Fitting a minibinder to a SPRY domain

The surface this binder covers is a patch of loops and strands, with three tryptophans amid arginines and acidic side chains. It belongs to a B30.2/SPRY domain-containing protein from Sauria. None of these binders has been made or assayed, so every structure and outcome here is a prediction.

The target: MLSCTLALSAFTNSAVLCQLNVTLDPDTAHPELVLSEDRKSVREGDTHTRQHLPDNPERFDSDLCVLGCEGFTSGRHCWEVEVGGGESWAVGAARESVGRKGRISRSPEGGIWAVQCWWGGQFRALTDPEAPLPLPRIPSRIRVCLDCDRGQVTFIDAGDETSIFTFPPGPIPGERIRPWLWVGSGAQLILCP

The starting binder, 63 residues long: VKLLEEYADFEGKNGKFRFVKFEDDGRQYMMVKFDDGRYFTFEVENSREFEKKAKKFYKLLKQ

Here is the predicted structure of the unmutated complex.
Amino acid sequence: MLSCTLALSAFTNSAVLCQLNVTLDPDTAHPELVLSEDRKSVREGDTHTRQHLPDNPERFDSDLCVLGCEGFTSGRHCWEVEVGGGESWAVGAARESVGRKGRISRSPEGGIWAVQCWWGGQFRALTDPEAPLPLPRIPSRIRVCLDCDRGQVTFIDAGDETSIFTFPPGPIPGERIRPWLWVGSGAQLILCP
Amino acid sequence: VKLLEEYADFEGKNGKFRFVKFEDDGRQYMMVKFDDGRYFTFEVENSREFEKKAKKFYKLLKQ
């Protein structure tokens, strides 16, 4: 695990340790989402998936979200998400304190920094208001880079290493920031090793 | 009435359209609105219903 992360980051001319071995936290997953056994992928479940899951406080109950297990309070961290299928999804980072119950605000004010793909090739940054991103093509693999010290989140197309979007730096909240995924109808997202 | 999400600039066989998610009196709605002023509004219980209905209309109107 560690050697793969270091090998991936060695060609950036900077000594940045990328955390590529991130897993999803099943206790946070919306009941209609299905996580793989290795906790690396999430997809929409069928209509009958919604059963026997605890309604614990940390579980999203309205928005189709899940958090990564790992959380960061300082330094710079990266992880990668591959789009395994679908046209409606979002990837990013969220505050530990992000709302779990009821409808959440998918914006920095709500504690979420993300980019979203939606039907018809609509790609956007989830700023307030949301900002369209005129990309020549929708990325299939996105690197999320979190700089906890600056309060900044950057999105990179891992396929060609081009910048997608960078949120402005903001105050550091002093709490853990975790990977965040949102899964629309027919979509699958995969955390890359 | 609170506007929650808007997805504009779709091109369909029968004209341009958009999807609007809004909240009124604690209930959520989806509107499909055309540039010529026609629209349809549906109450949706949750985000999954919104996504499923949006997918259906996108496929119907795109063709």

The binder meets the target's Trp118, Trp119 and Trp182 mainly through its first strand, the following loop and a helix. Each round mutates the running best, initially this starting design.

Round one puts leucine in place of Glu6, whose backbone hydrogen-bonds to the target's Arg124, and glutamine in place of Arg48, which forms salt bridges with the target's Glu32 and Glu44. Predicted binding is essentially unchanged, and neither mutation is kept. Leu6 retains the backbone bond, while Gln48 bonds to the target's backbone at Leu64 and Val183, perhaps offsetting the lost salt bridges.

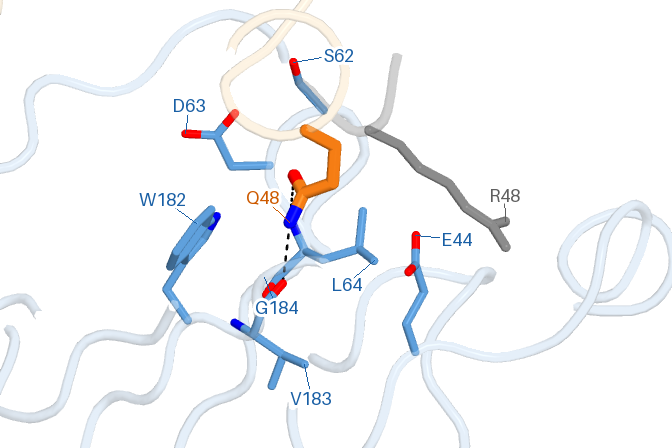
Glutamine (orange) in place of Arg48 (gray), with target residues in blue, including Glu44, Leu64 and Val183. These views use one predicted model apiece and draw its polar contacts as dashes; the text counts only contacts that most of the models share.

Round two tries isoleucine in place of Glu6 and glutamate in place of Lys55, a helix residue resting on the target's Trp119. The modelled interaction holds about steady, so the starting design stays. Ile6 also keeps the backbone bond, which needs no particular side chain. Glu55 still lies against Trp119 and adds a hydrogen bond to the target's Ser185.

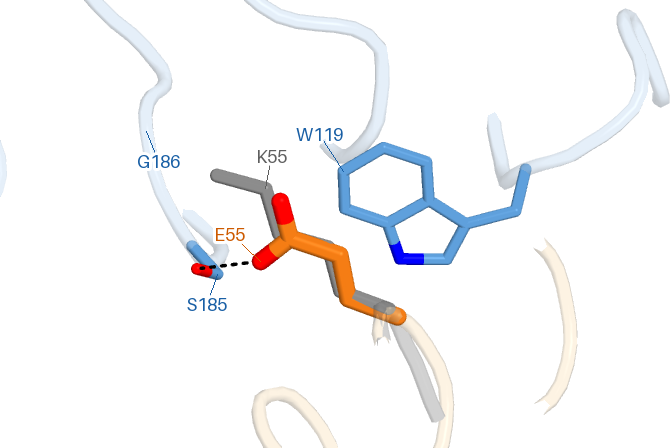
Glutamate in place of Lys55, with the target's Trp119 and Ser185.

Round three has lysine in place of Arg18, on the second strand with no lasting target contact, and methionine in place of Glu51, which hydrogen-bonds to the target's Ser88, Trp118 and Trp119. The variant underperforms in silico and is dropped. It has no reliable pose, leaving the cause unclear.

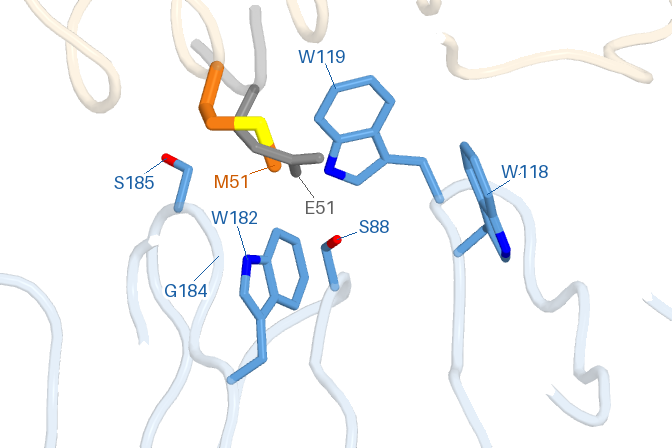
Methionine in place of Glu51, with the target's Ser88, Trp118, Trp119 and Trp182.

Round four again puts methionine in place of Glu51, now with serine in place of Glu5, which forms a salt bridge with the target's Arg106. The modelled interaction gets much stronger, and this becomes the running best. The binder shifts: Met51 nestles against all three tryptophans, Ser5 only grazes the target, and Leu3 makes a backbone-to-backbone hydrogen bond with the target's Arg103. Methionine plausibly suits this aromatic pocket, but given round three, the credit belongs to the pair.

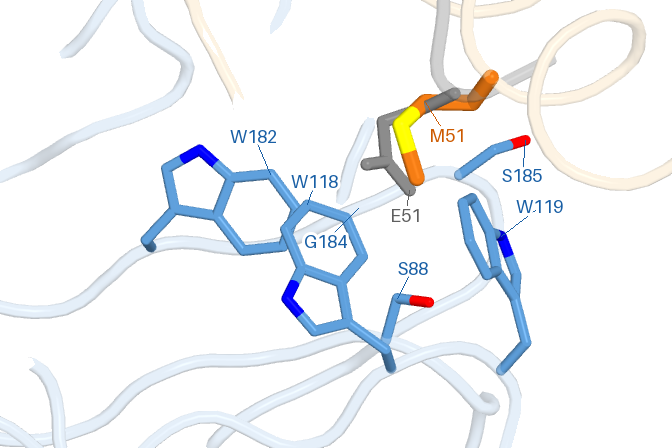
Methionine in place of Glu51, alongside the target's Trp118, Trp119 and Trp182.

Round five introduces lysine in place of Glu6, which now forms a salt bridge with the target's Arg103, and glycine in place of Ala8, a loop residue whose backbone bonds to the target's Arg124. Predicted binding is sharply reduced, and both are discarded. Lys6 brings positive charge near Arg103, and the backbone bonds of positions 3 and 8 disappear. Repulsion and a looser loop may both contribute.

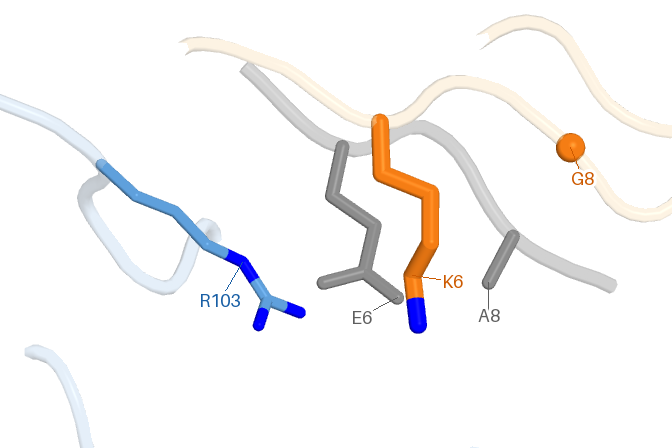
Lysine in place of Glu6 and glycine in place of Ala8, with the target's Arg103.

Round six uses serine in place of Ala8 and histidine in place of Tyr7, which hydrogen-bonds to the target's Asp63 and leans on its Arg106, Trp118 and Trp182. The design underperforms badly in silico and is set aside. Ser8 preserves the backbone bond, but His7 loses Asp63 and Trp182, suggesting that the smaller ring cannot span the site.

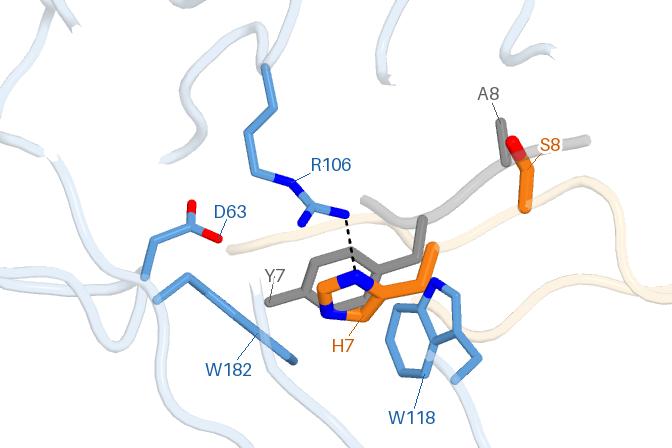
Histidine in place of Tyr7 and serine in place of Ala8, with the target's Asp63, Arg106, Trp118 and Trp182.

Round seven brings tyrosine in place of Arg48, which touches the target's Glu44 and Gly45, and aspartate in place of Met51, among the tryptophans. Predicted binding stays about level, and the running best stands. The binder adopts a different pose, with Tyr48 hydrogen-bonded to the target's Glu44, and Asp51 to its Ser88 and Trp118. Polar bonds can apparently substitute for methionine's packing in this arrangement.

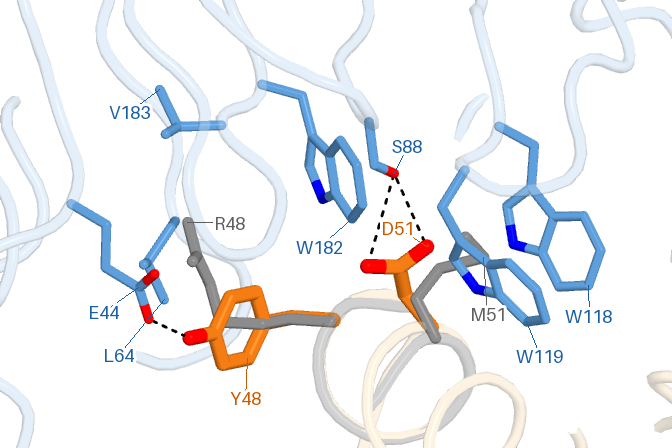
Tyrosine in place of Arg48 and aspartate in place of Met51 near the target's Glu44, Ser88 and Trp118, with the old binder overlaid on the new pose.

Round eight combines valine in place of Ser5, which brushes the target's Ser62, Asp63 and Arg103, with lysine in place of the noncontacting Arg18. Predicted binding is improved, making this the running best. Val5 packs against Asp63, while Lys18 makes no lasting contact. Valine, whose branched shape favors strands, is the likelier contributor, though it is not tested alone.

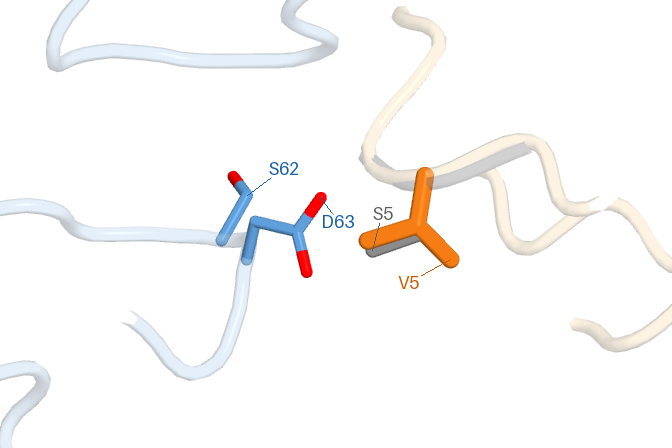
Valine in place of Ser5, with the target's Ser62 and Asp63.

Round nine puts tyrosine in place of Ala8 and histidine in place of Asp9. Both old residues bond through their backbones to the target's Arg124, and Asp9 also meets its Pro129 and Glu130. The modelled interaction gets much weaker, and neither mutation is carried forward. No dependable pose emerges; two rings may crowd this loop.

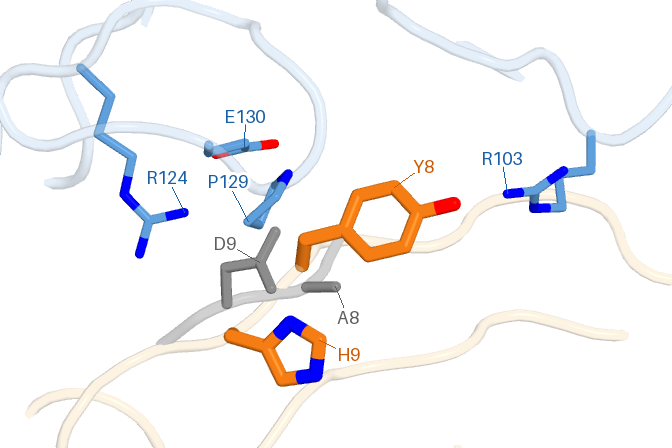
Tyrosine in place of Ala8 and histidine in place of Asp9, overlaid on the earlier pose near the target's Arg124, Pro129 and Glu130.

Round ten has methionine in place of Leu3 and phenylalanine in place of Leu4, two residues that pair their backbones with the target's Arg103. Predicted binding is reduced, so the leucines stay. Both replacements merely skim the target around Gly102, and the backbone bonds vanish, as though the new shapes keep the strand from settling.

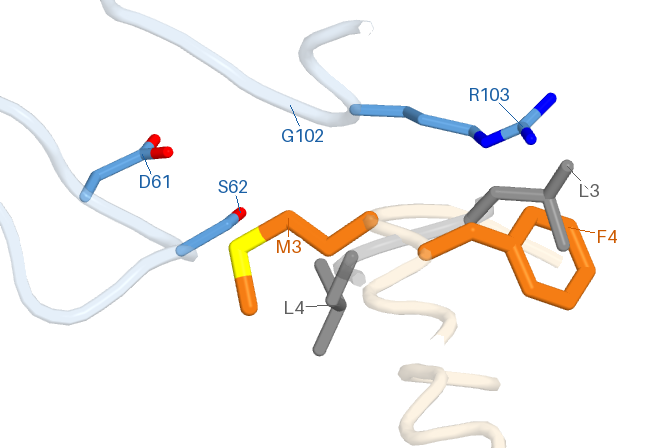
Methionine in place of Leu3 and phenylalanine in place of Leu4, near the target's Gly102 and Arg103.

Round eleven tries arginine in place of Leu3, which also lies against the target's Arg103, and histidine in place of Lys52, which scarcely reaches the target's Ser185. This pair underperforms by a wide margin in silico and is dropped. His52 remains peripheral, but Arg3 loses the backbone bond and sets like charges together, probably dislodging the strand.

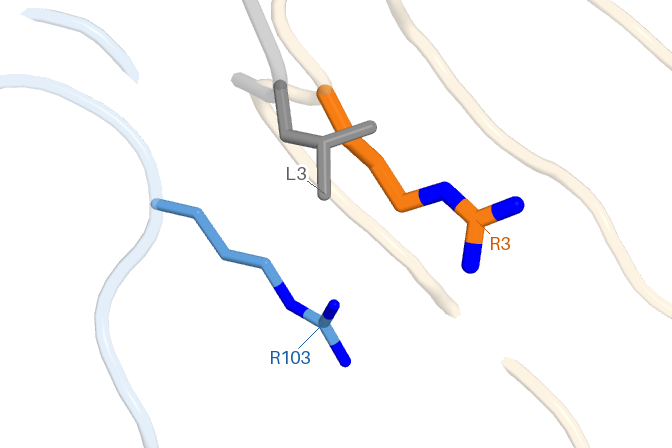
Arginine in place of Leu3, with the target's Arg103.

Round twelve brings proline in place of Leu3, that same partner of Arg103, and glutamine in place of Tyr58, a helix residue lying on the target's Trp119. Predicted binding is greatly reduced, and the running best stays. The pose is uncertain, but proline cannot donate a backbone hydrogen bond and glutamine offers no aromatic face, so either could be responsible.

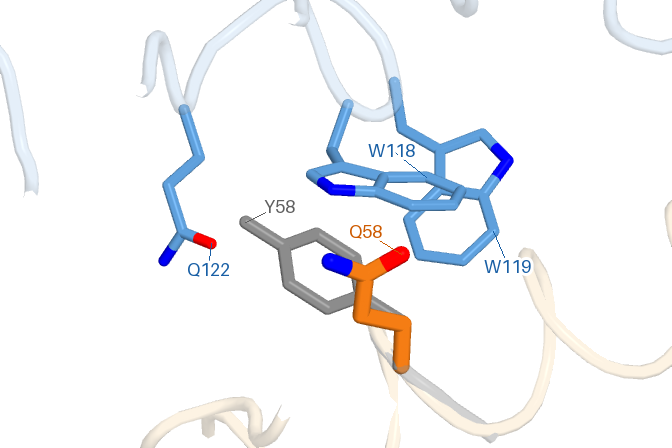
Glutamine in place of Tyr58, overlaid on the earlier pose near the target's Trp118 and Trp119.

Round thirteen uses tyrosine in place of Glu6, giving up its salt bridge to the target's Arg103, and aspartate in place of Phe10, which sits against the target's Trp118, Trp119 and Arg124. The modelled interaction gets far weaker, and both are discarded. No trustworthy pose remains, though a small charged group seems a poor match for two tryptophans.

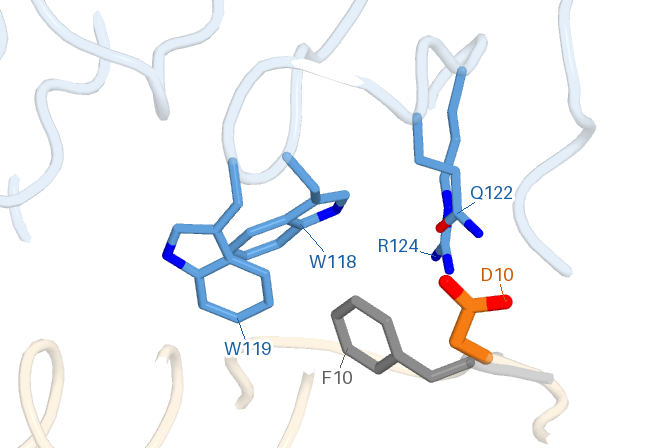
Aspartate in place of Phe10, overlaid on the earlier pose near the target's Trp118, Trp119 and Arg124.

Round fourteen puts methionine in place of that same Phe10 and histidine in place of Asn46, a loop residue grazing the target's Glu32 and Thr47. The variant heavily underperforms in silico and is not kept. It too lacks a reliable pose. Both Phe10 results suggest that the ring matters, although neither isolates it.

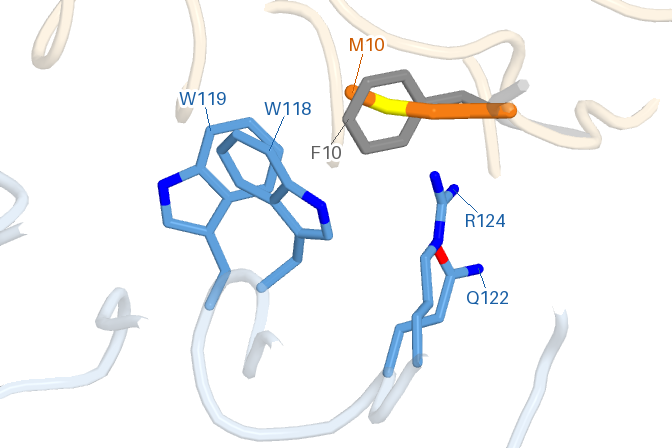
Methionine in place of Phe10, overlaid on the earlier pose near the target's Trp118, Trp119 and Arg124.

Round fifteen pairs glutamine in place of Arg48, now salt-bridged to the target's Glu44, with tyrosine in place of Lys52, at the rim by the target's Ser185. Predicted binding is steeply reduced, and the running best stands. With no convincing pose, the cause is unresolved. Gln48 was tolerated in round one, so the shifted binder may depend more on arginine, or Tyr52 may interfere.

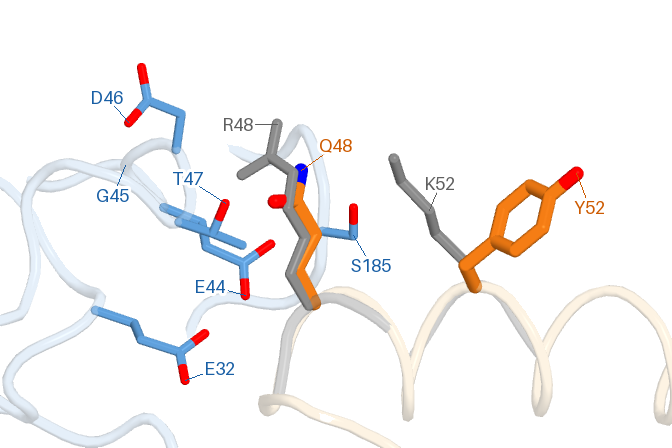
Glutamine in place of Arg48 and tyrosine in place of Lys52, overlaid on the earlier pose near the target's Glu32, Glu44 and Ser185.

The best design overall comes from round eight and carries Val5, Lys18 and Met51. Its interface is confidently modelled, and its predicted binding is much improved over the start.

Its sequence: VKLLVEYADFEGKNGKFKFVKFEDDGRQYMMVKFDDGRYFTFEVENSREFMKKAKKFYKLLKQ

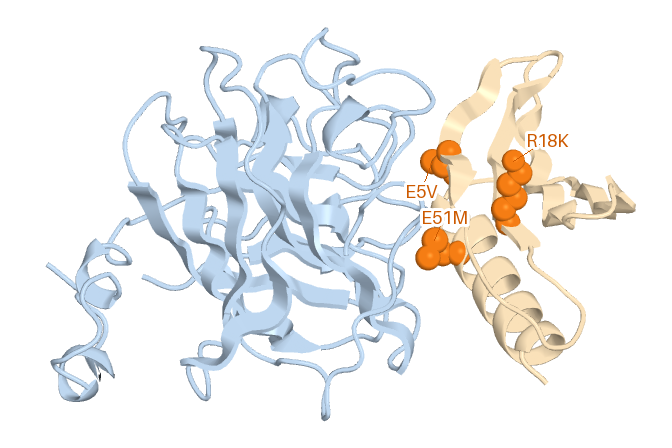
The final complex, with the target pale blue, the binder pale orange and the mutated side chains as orange spheres.

For this target, the predictions favor covering the tryptophans with large aromatic or hydrophobic side chains: the binder's Tyr7, Phe10, Met51 and Tyr58. Aspartate at 51 keeps pace only alongside Tyr48, in another pose. They also favor a first strand held against the target's Arg103 by Leu3, Leu4 and an acidic Glu6, with Val5 on the target's Asp63. The compact Ala8 and Asp9 supply backbone bonds to the target's Arg124, and Arg48 complements its Glu44. Since mutations came in pairs, the warnings are inferences: avoid positive charge near the target's Arg103, proline at binder position 3, bulky rings at 8 and 9, and giving up the large aromatic rings at 7, 10 and 58.